# A minibinder on the strands and loops of an Erwinia lipoprotein

The surface covered by this binder was a patchwork of short strands, loops and the first turn of a helix, with tyrosine rings among polar side chains. It belonged to an ABC-type transport auxiliary lipoprotein component domain-containing protein from an unclassified Erwinia. No experiment stands behind the structures or binding outcomes that follow; all were computed.

The target sequence, possibly one domain of the protein: MKWIPVCIMVLALSACGGAGQPSYYQLPQADAVLSSQLHKDATGRPAVWIERLTLPDYLSAGGIVYQTSKVNYVIASRHLWASPLDQQLKQALINNLSAQLPGRVVSATALGDRPDVLSVNITAFQGRYDGQVVISGDWILQQGNIIRRQGFSLSLPLRDDGYQPLVKTLAAGWQQVSAEIARQLSSAAGNR

The starting minibinder, 63 residues long: MSVPVKRMYGWLKSGEIDDDTYKILESLIKANEGDPEVRKELEELKEYFHEERARRAAEAAAQ

Modelled complex:
Amino acid sequence: MKWIPVCIMVLALSACGGAGQPSYYQLPQADAVLSSQLHKDATGRPAVWIERLTLPDYLSAGGIVYQTSKVNYVIASRHLWASPLDQQLKQALINNLSAQLPGRVVSATALGDRPDVLSVNITAFQGRYDGQVVISGDWILQQGNIIRRQGFSLSLPLRDDGYQPLVKTLAAGWQQVSAEIARQLSSAAGNR
Amino acid sequence: MSVPVKRMYGWLKSGEIDDDTYKILESLIKANEGDPEVRKELEELKEYFHEERARRAAEAAAQ
């Protein structure tokens, strides 16, 4: 039957061209600050080591998350983080803190004798049915023998609907959390 | 229009007509079983979703 081969070919082209591939998203990154400018502003203060950033399992599954009720979540299967979300958040945090702490080195590895050690735990990073984006968690800062813990809970309105605006709003929210951490690091710089 | 219905309407109008959008819509319908007006509005958006998905499938097949 000469229609069968044509129908199979058309279906194959439609599947390949129309519907098959997921979309991949990366959080927008701040531009790197030139090391020579950071060096000129250096004050001999300890480096900041971002030792650890942890996610709950539902945020580690690879899909962008949308909360549909107090307890129900949809994890996307066709709208995926381009790399593991914890790695993206950690790198974005390094970039954001570096821009806001020009006199300090911020690194994913321990540098120097006694770096300030920052660990972050994420508990929410999603859009929500009420039109908000929710970013929550806590961070722990160790400066020598002093340990501080602070929670964060940020809610931002979504201006537009869809996965692309959701990712942009999540990135803006993460930048706001990073700015608060930077403010606390500035007020608590090694000489407390 | 309630906030979940308004958000879902905007999501569909943004052109996100895929399996993930359908899962969000189904999850919202389930979450609002106790509110007949909201559930009715979400079921109407489900009909719109199916019509739009069928329209896009027809366009893709015609390429």
């Amino acid at each position: 039957m000469k229609w069968i081969p044509v129908c199979i070919m058309v279906l194959a082209l439609s599947a390949c061209g129309g519907a098959g591939q997921p979309s991949y998203y990366q959080l927008p990154q701040a531009d790197a600050v030139l090391s020579s400018q950071l060096h000129k502003d250096a004050t001999g203060r300890p480096a900041v080591w971002i030792e650890r950033l942890t996610l709950p399992d539902y945020l580690s599954a690879g899909g962008i998350v949308y909360q549909t009720s107090k307890v129900n979540y949809v994890i996307a299967s066709r709208h995926l983080w381009a790399s593991p979300l914890d790695q993206q958040l950690k790198q974005a945090l390094i970039n954001n803190l570096s821009a806001q702490l020009p006199g300090r080195v911020v690194s994913a590895t321990a540098l120097g004798d006694r770096p300030d050690v920052l660990s972050v735990n994420i508990t929410a990073f999603q859009g929500r049915y009420d039109g908000q984006v929710v970013i929550s968690g806590d961070w722990i800062l160790q400066q020598g023998n002093i340990i501080r813990r602070q929670g964060f809970s940020l809610s931002l309105p979504l201006r537009d609907d869809g996965y692309q605006p959701l990712v942009k709003t999540l990135a803006a929210g993460w930048q706001q959390v990073s700015a608060e951490i930077a403010r606390q690091l500035s007020s608590a710089a090694g000489n407390r | 229009m309630s906030v979940p219905v308004k958000r879902m309407y905007g999501w569909l109008k943004s052109g996100e007509i895929d399996d993930d959008t359908y899962k969000i819509l189904e999850s919202l319908i389930k979450a609002n079983e106790g509110d007949p007006e909201v559930r009715k509005e979400l079921e109407e958006l489900k009909e719109y979703f199916h019509e739009e998905r069928a329209r896009r499938a027809a366009e893709a097949a015609a390429q």

The binder's first two helices and their connecting loop faced a target stretch from Y66 to H79, along with the loops around D130 and D161 and the helical residue Y163. Each round tested one or two substitutions on the current lead, the best design up to that point.

## Helix 1 and its neighbours

In the first round, R7T, in the binder's helix 1, seemed to enhance predicted affinity. The arginine had rested against target G131, hydrogen bonded to the L158 backbone and formed a salt bridge with D161. Threonine gave all that up and only brushed Y66 and D161. Perhaps holding a long, charged side chain there cost more than its bonds repaid. R7T became the current lead.

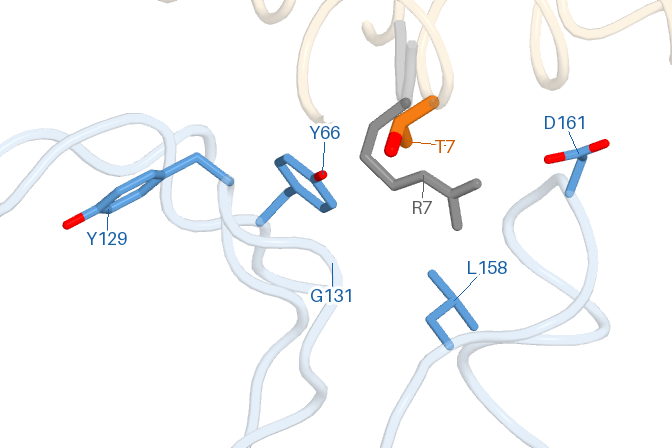
R7T near target Y66, G131, L158 and D161, with the old side chain gray, the new one orange and target residues blue. These views use one predicted model apiece and draw its polar contacts as dashes; the description keeps to bonds found in a majority of the models.

For the W11V/I24Y variant, computed affinity declined steeply. Binder W11, in helix 1, had lain against target Y66, L158 and D161 through Y163, while I24, in helix 2, met Y66 and V74. No reliable pose emerged for the variant. Removing a broad ring or crowding a bulky one into the neighbouring space could each have spoiled the fit.

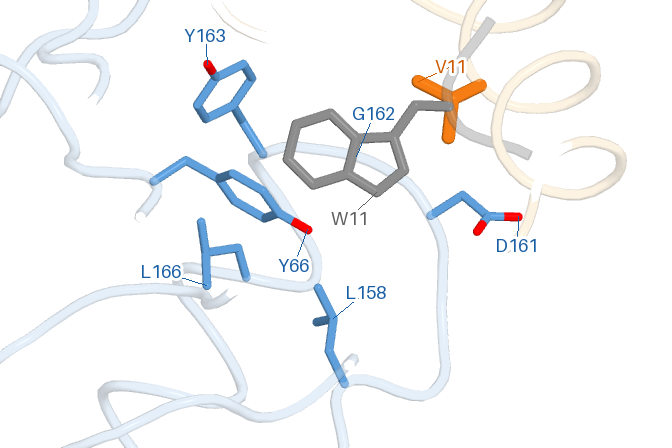
W11V, with the variant laid onto the earlier pose, near target Y66, L158, D161, G162 and Y163.

Given D20F/I24T, the binder was predicted to bind far worse. Its D20, early in helix 2, had hydrogen bonded to the backbone of target S77, R78 and H79, and to the S77 side chain. A carboxylate suits such a run of donors, whereas phenylalanine cannot replace those bonds. Threonine also made position 24 smaller and more polar. The variant could not be placed with confidence, and the blame remained shared.

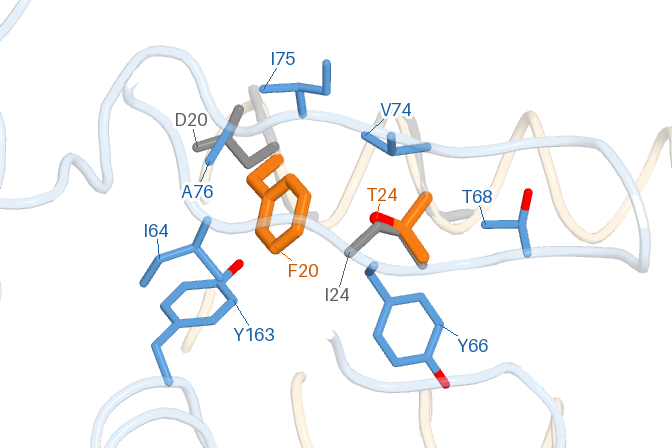
D20F/I24T near target Y66, V74, A76 and Y163.

L12V, in helix 1, seemed to diminish modelled affinity. Neither leucine nor valine kept any regular contact with the target, so the interface offered no explanation. Valine is less comfortable in a helix, and the cost may have fallen on the binder's own fold.

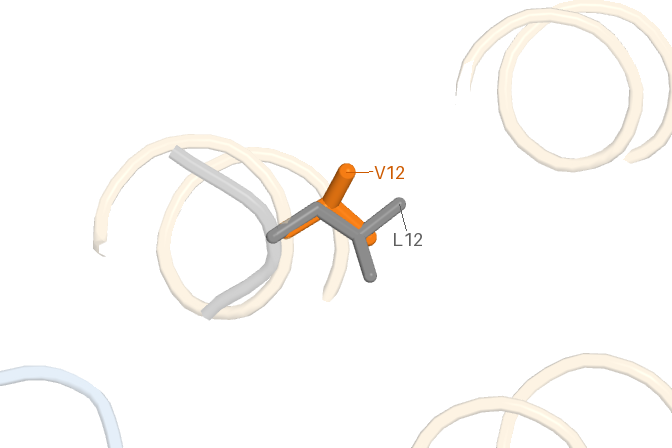
L12V, with no target residue near enough to draw.

For the W11S/E16T variant, predicted affinity fell sharply. Serine only grazed target D161 and G162, leaving the tryptophan's broad footprint uncovered. In the binder's loop, E16 had touched G162 and hydrogen bonded to the Y163 backbone, but threonine merely skimmed H79. Binder D18 and K23 found new contacts, yet D20 lost its bond to the H79 backbone. Shortening both side chains apparently loosened the neighbouring interface too.

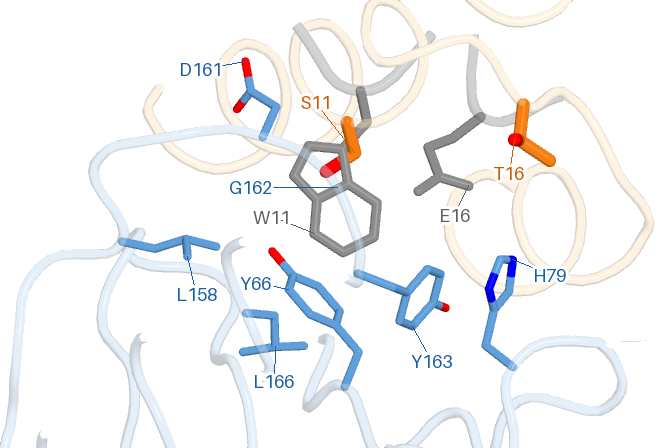
W11S/E16T near target Y66, H79, D161, G162 and Y163.

## Helix 2 and the connecting loop

With T7M/D20W, the binder was expected to bind much more weakly. Methionine lengthened a side chain that had only light contact with target Y66 and D161, and tryptophan replaced the aspartate that held the S77 to H79 backbone. No dependable pose was found. The missing carboxylate was the likelier culprit, although methionine was never tested alone.

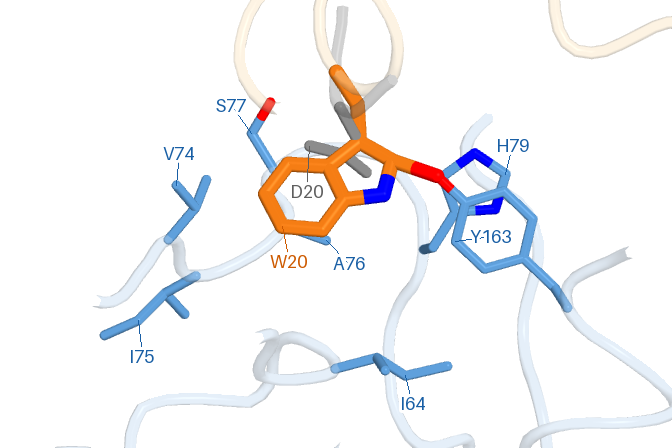
D20W near target V74, A76, S77, H79 and Y163.

L28E, farther along helix 2, seemed to cut predicted affinity severely. Leucine had sat against target T68; glutamate left it and made only glancing contact with Y129. Binder D20 also lost its bond to the H79 backbone, and K23 its bond to S77. This single substitution suggested that a modest nonpolar contact mattered, or that a charge was costly in its place.

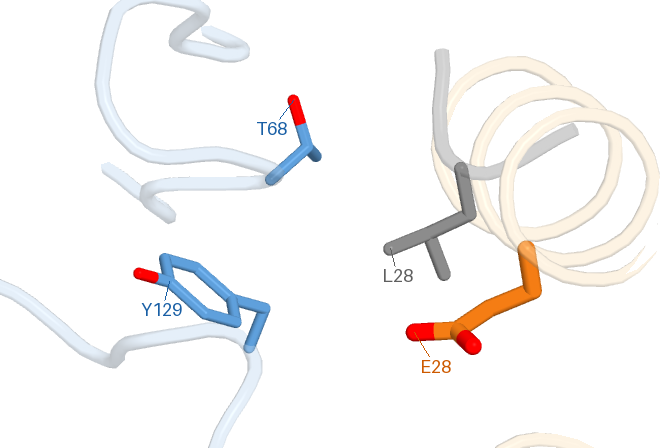
L28E near target T68 and Y129.

For the D18N/D20E variant, modelled affinity dropped a long way. Binder D18, in the loop, had hydrogen bonded to target H79, and asparagine removed its charge. Glutamate kept the charge at position 20 but added a carbon. Even these conservative substitutions left no trustworthy pose. The target's backbone may have required the exact reach of aspartate, though D18N could also have contributed.

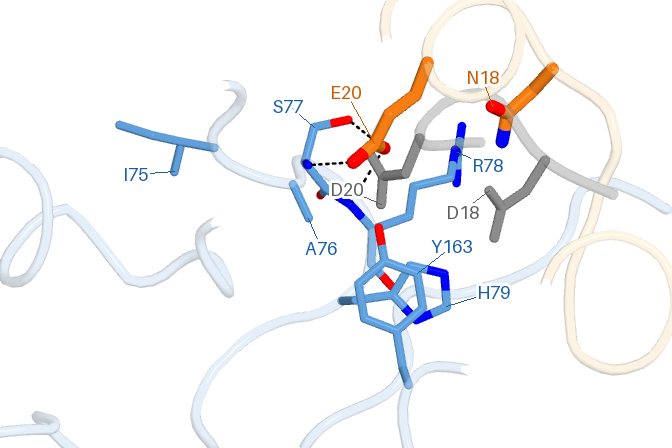
D18N/D20E near target S77, R78, H79 and Y163.

Given K23Y, in helix 2, the binder was predicted to bind worse. Lysine had leaned on target V74 and hydrogen bonded to S77, and tyrosine kept only the V74 contact. The lost bond was one possible cause; another was that a rigid ring fitted this spot less well than a flexible chain.

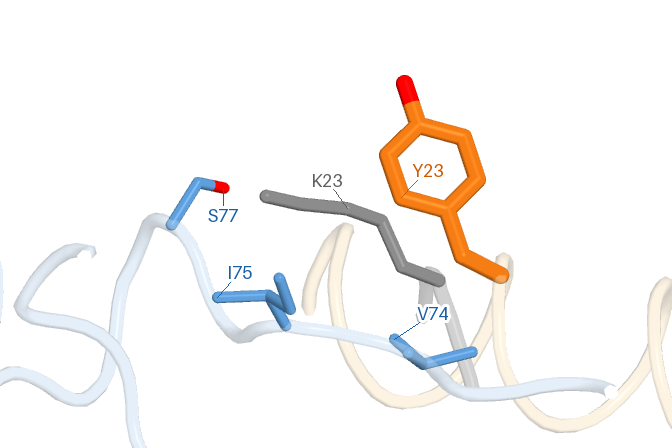
K23Y near target V74, I75 and S77.

E16M/K23R seemed to raise computed affinity. In the binder's loop, methionine exchanged glutamate's hydrogen bond to the Y163 backbone for packing against that residue, while still touching G162. Arginine stayed on V74 and bonded to the I75 backbone instead of S77. A nonpolar chain plausibly suited the target's tyrosine, but this round could not divide the credit. Both substitutions joined R7T in the current lead.

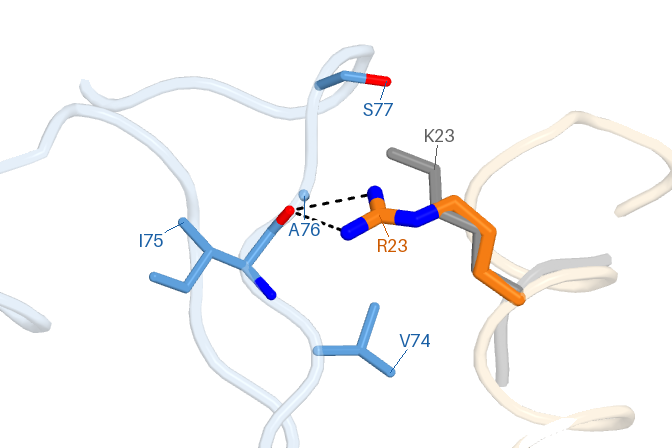
K23R near target V74, I75, A76 and S77.

## The rim of the interface

For the P4I/A31L variant, predicted affinity declined. Binder P4, early in helix 1, had been just within reach of target Y129, and A31, in helix 2, of T68 and S69. Isoleucine now pressed against Y129 and leucine against S69. Firmer contact did not explain a poorer result, though leucine may have been an awkward partner for a polar loop.

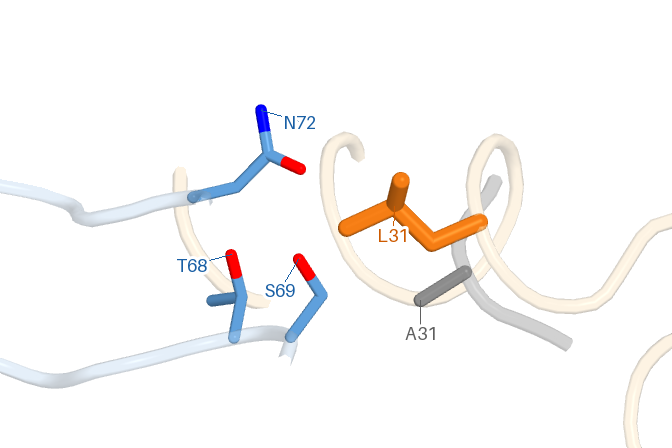
A31L near target T68, S69 and N72.

With T7W/G10R, both in helix 1, the binder was expected to bind far worse. The old residues had scarcely met the target. Tryptophan now hydrogen bonded to Y66 and packed against it and L158, while arginine formed a salt bridge with D161 and bonded to the R159 backbone. Binder D19 even gained a salt bridge with R78. These additions did not account for the loss; as in the first round, large side chains here may have carried a hidden cost.

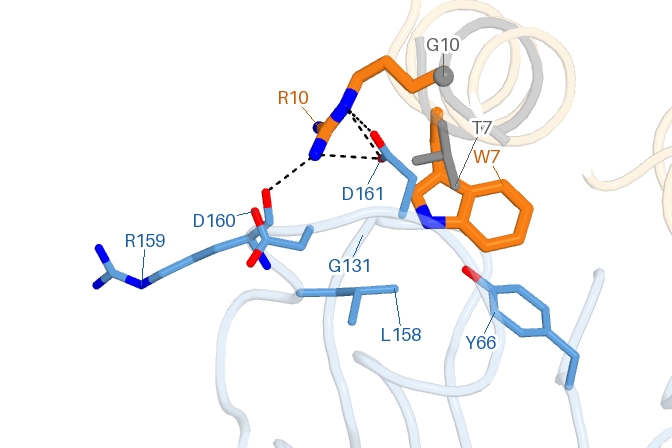
T7W/G10R near target Y66, L158, R159 and D161.

A31F/R53Q seemed to diminish modelled affinity greatly. Position 53, in helix 3, had no lasting target contact before or after. Phenylalanine met target Y129 and D130 instead of T68 and S69, and the whole binder shifted. New contacts formed along helix 2, but binder V3 lost D130, W11 lost D161 and M16 lost G162. The ring may have forced the move, though an indirect effect of R53Q remained possible.

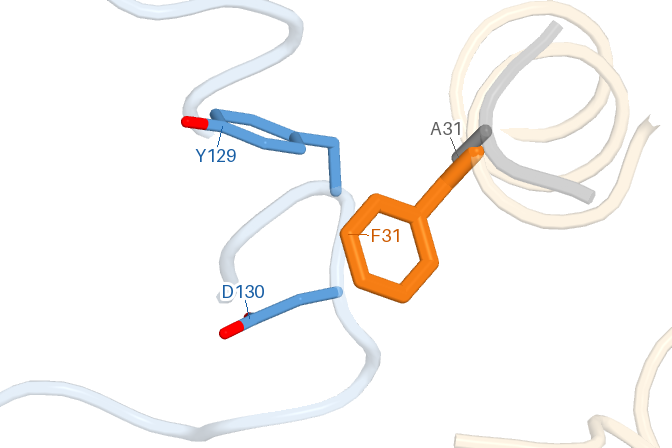
A31F near target Y129 and D130, with the old binder laid onto the new pose.

## Around target V74 and T68, and out to helix 3

For the R23L variant, predicted affinity held about steady. Leucine kept the contact with target V74 and dropped arginine's bond to the I75 backbone. Evidently this position could do without a charge or a hydrogen bond, which made shape the more plausible trouble with tyrosine and hinted that methionine had driven the E16M/K23R gain. The current lead kept arginine.

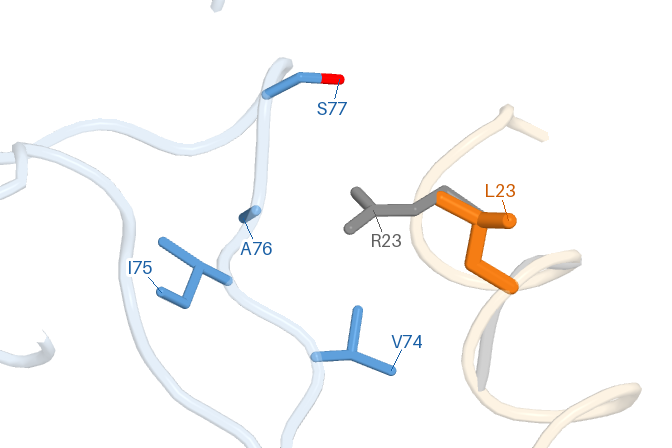
R23L near target V74, I75, A76 and S77.

Given A57V, the binder was expected to bind much as before. The position lay in helix 3, and neither side chain engaged the target consistently, so a small change in bulk had little to act on. The substitution was not kept.

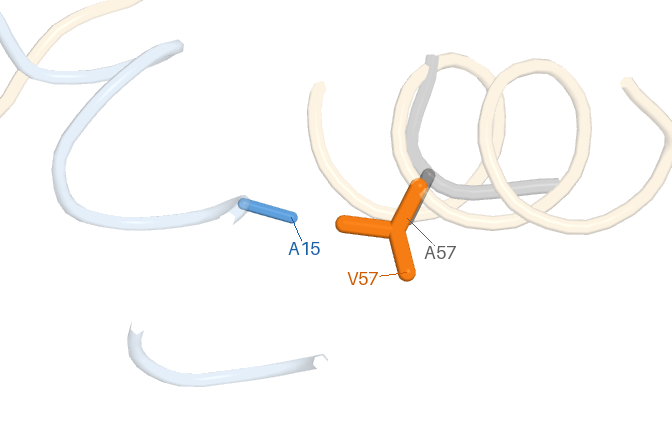
A57V with target A15.

A31T seemed to leave computed affinity intact. Where alanine had only brushed the target, threonine hydrogen bonded to the T68 backbone and settled against S69. A small polar side chain apparently fitted this loop, but its new bond brought no clear benefit, and alanine stayed.

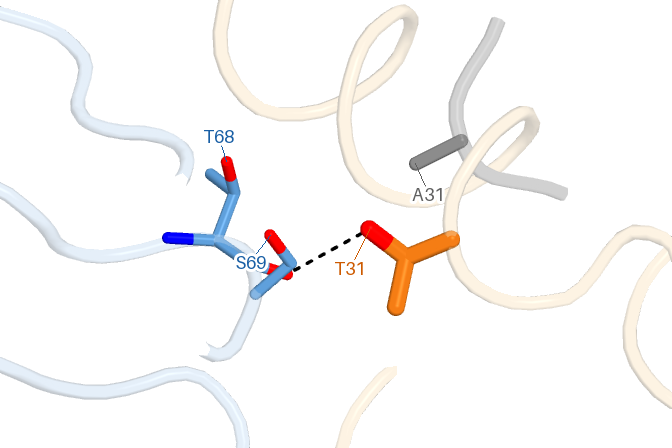
A31T near target T68 and S69.

For the G10Y/I24V variant, predicted affinity declined heavily. Tyrosine, like glycine, hardly reached target D161, and valine touched Y66 and V74 just as isoleucine had. With the partners unchanged, the cause was unclear. Valine may have filled its space less completely, or position 10 may have lacked room for a large residue.

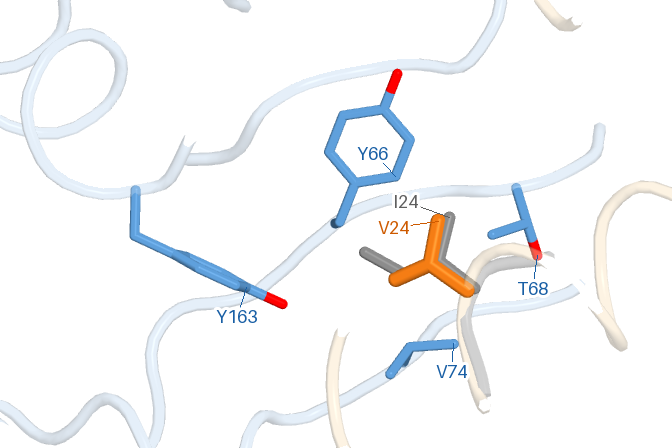
I24V near target Y66, T68, V74 and Y163.

## What this surface wanted

The best design overall was R7T/E16M/K23R, which had a confidently modelled interface and was predicted to bind better than the start.

Its sequence: MSVPVKTMYGWLKSGMIDDDTYRILESLIKANEGDPEVRKELEELKEYFHEERARRAAEAAAQ

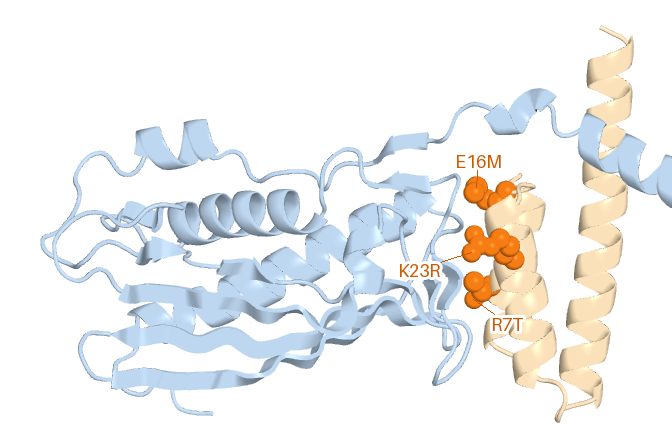
The final complex, with the target pale blue, the binder pale orange and side chains that differ from the start as orange spheres.

The predictions favored a nonpolar centre with a precise polar anchor beside it. On the binder, that meant the broad ring of W11 against target Y66 and D161 through Y163, I24 against Y66 and V74, and M16 against G162 and Y163. The anchor was the short carboxylate of D20 on the S77 to H79 backbone, with D18 bonding to H79. Every variant that altered W11, D20 or I24 fared far worse, although each carried a second substitution.

Around that centre, the predictions favored leucine at binder position 28, next to the hydrogen bond from S27 to target T68, and a small threonine at 7. Position 23 accepted arginine or leucine against V74, and position 31 alanine or threonine. The things to avoid were glutamate at 28, tyrosine at 23, valine at 12 and, on the evidence of paired substitutions, bulky side chains at 7, 10 and 31, even when they added contacts.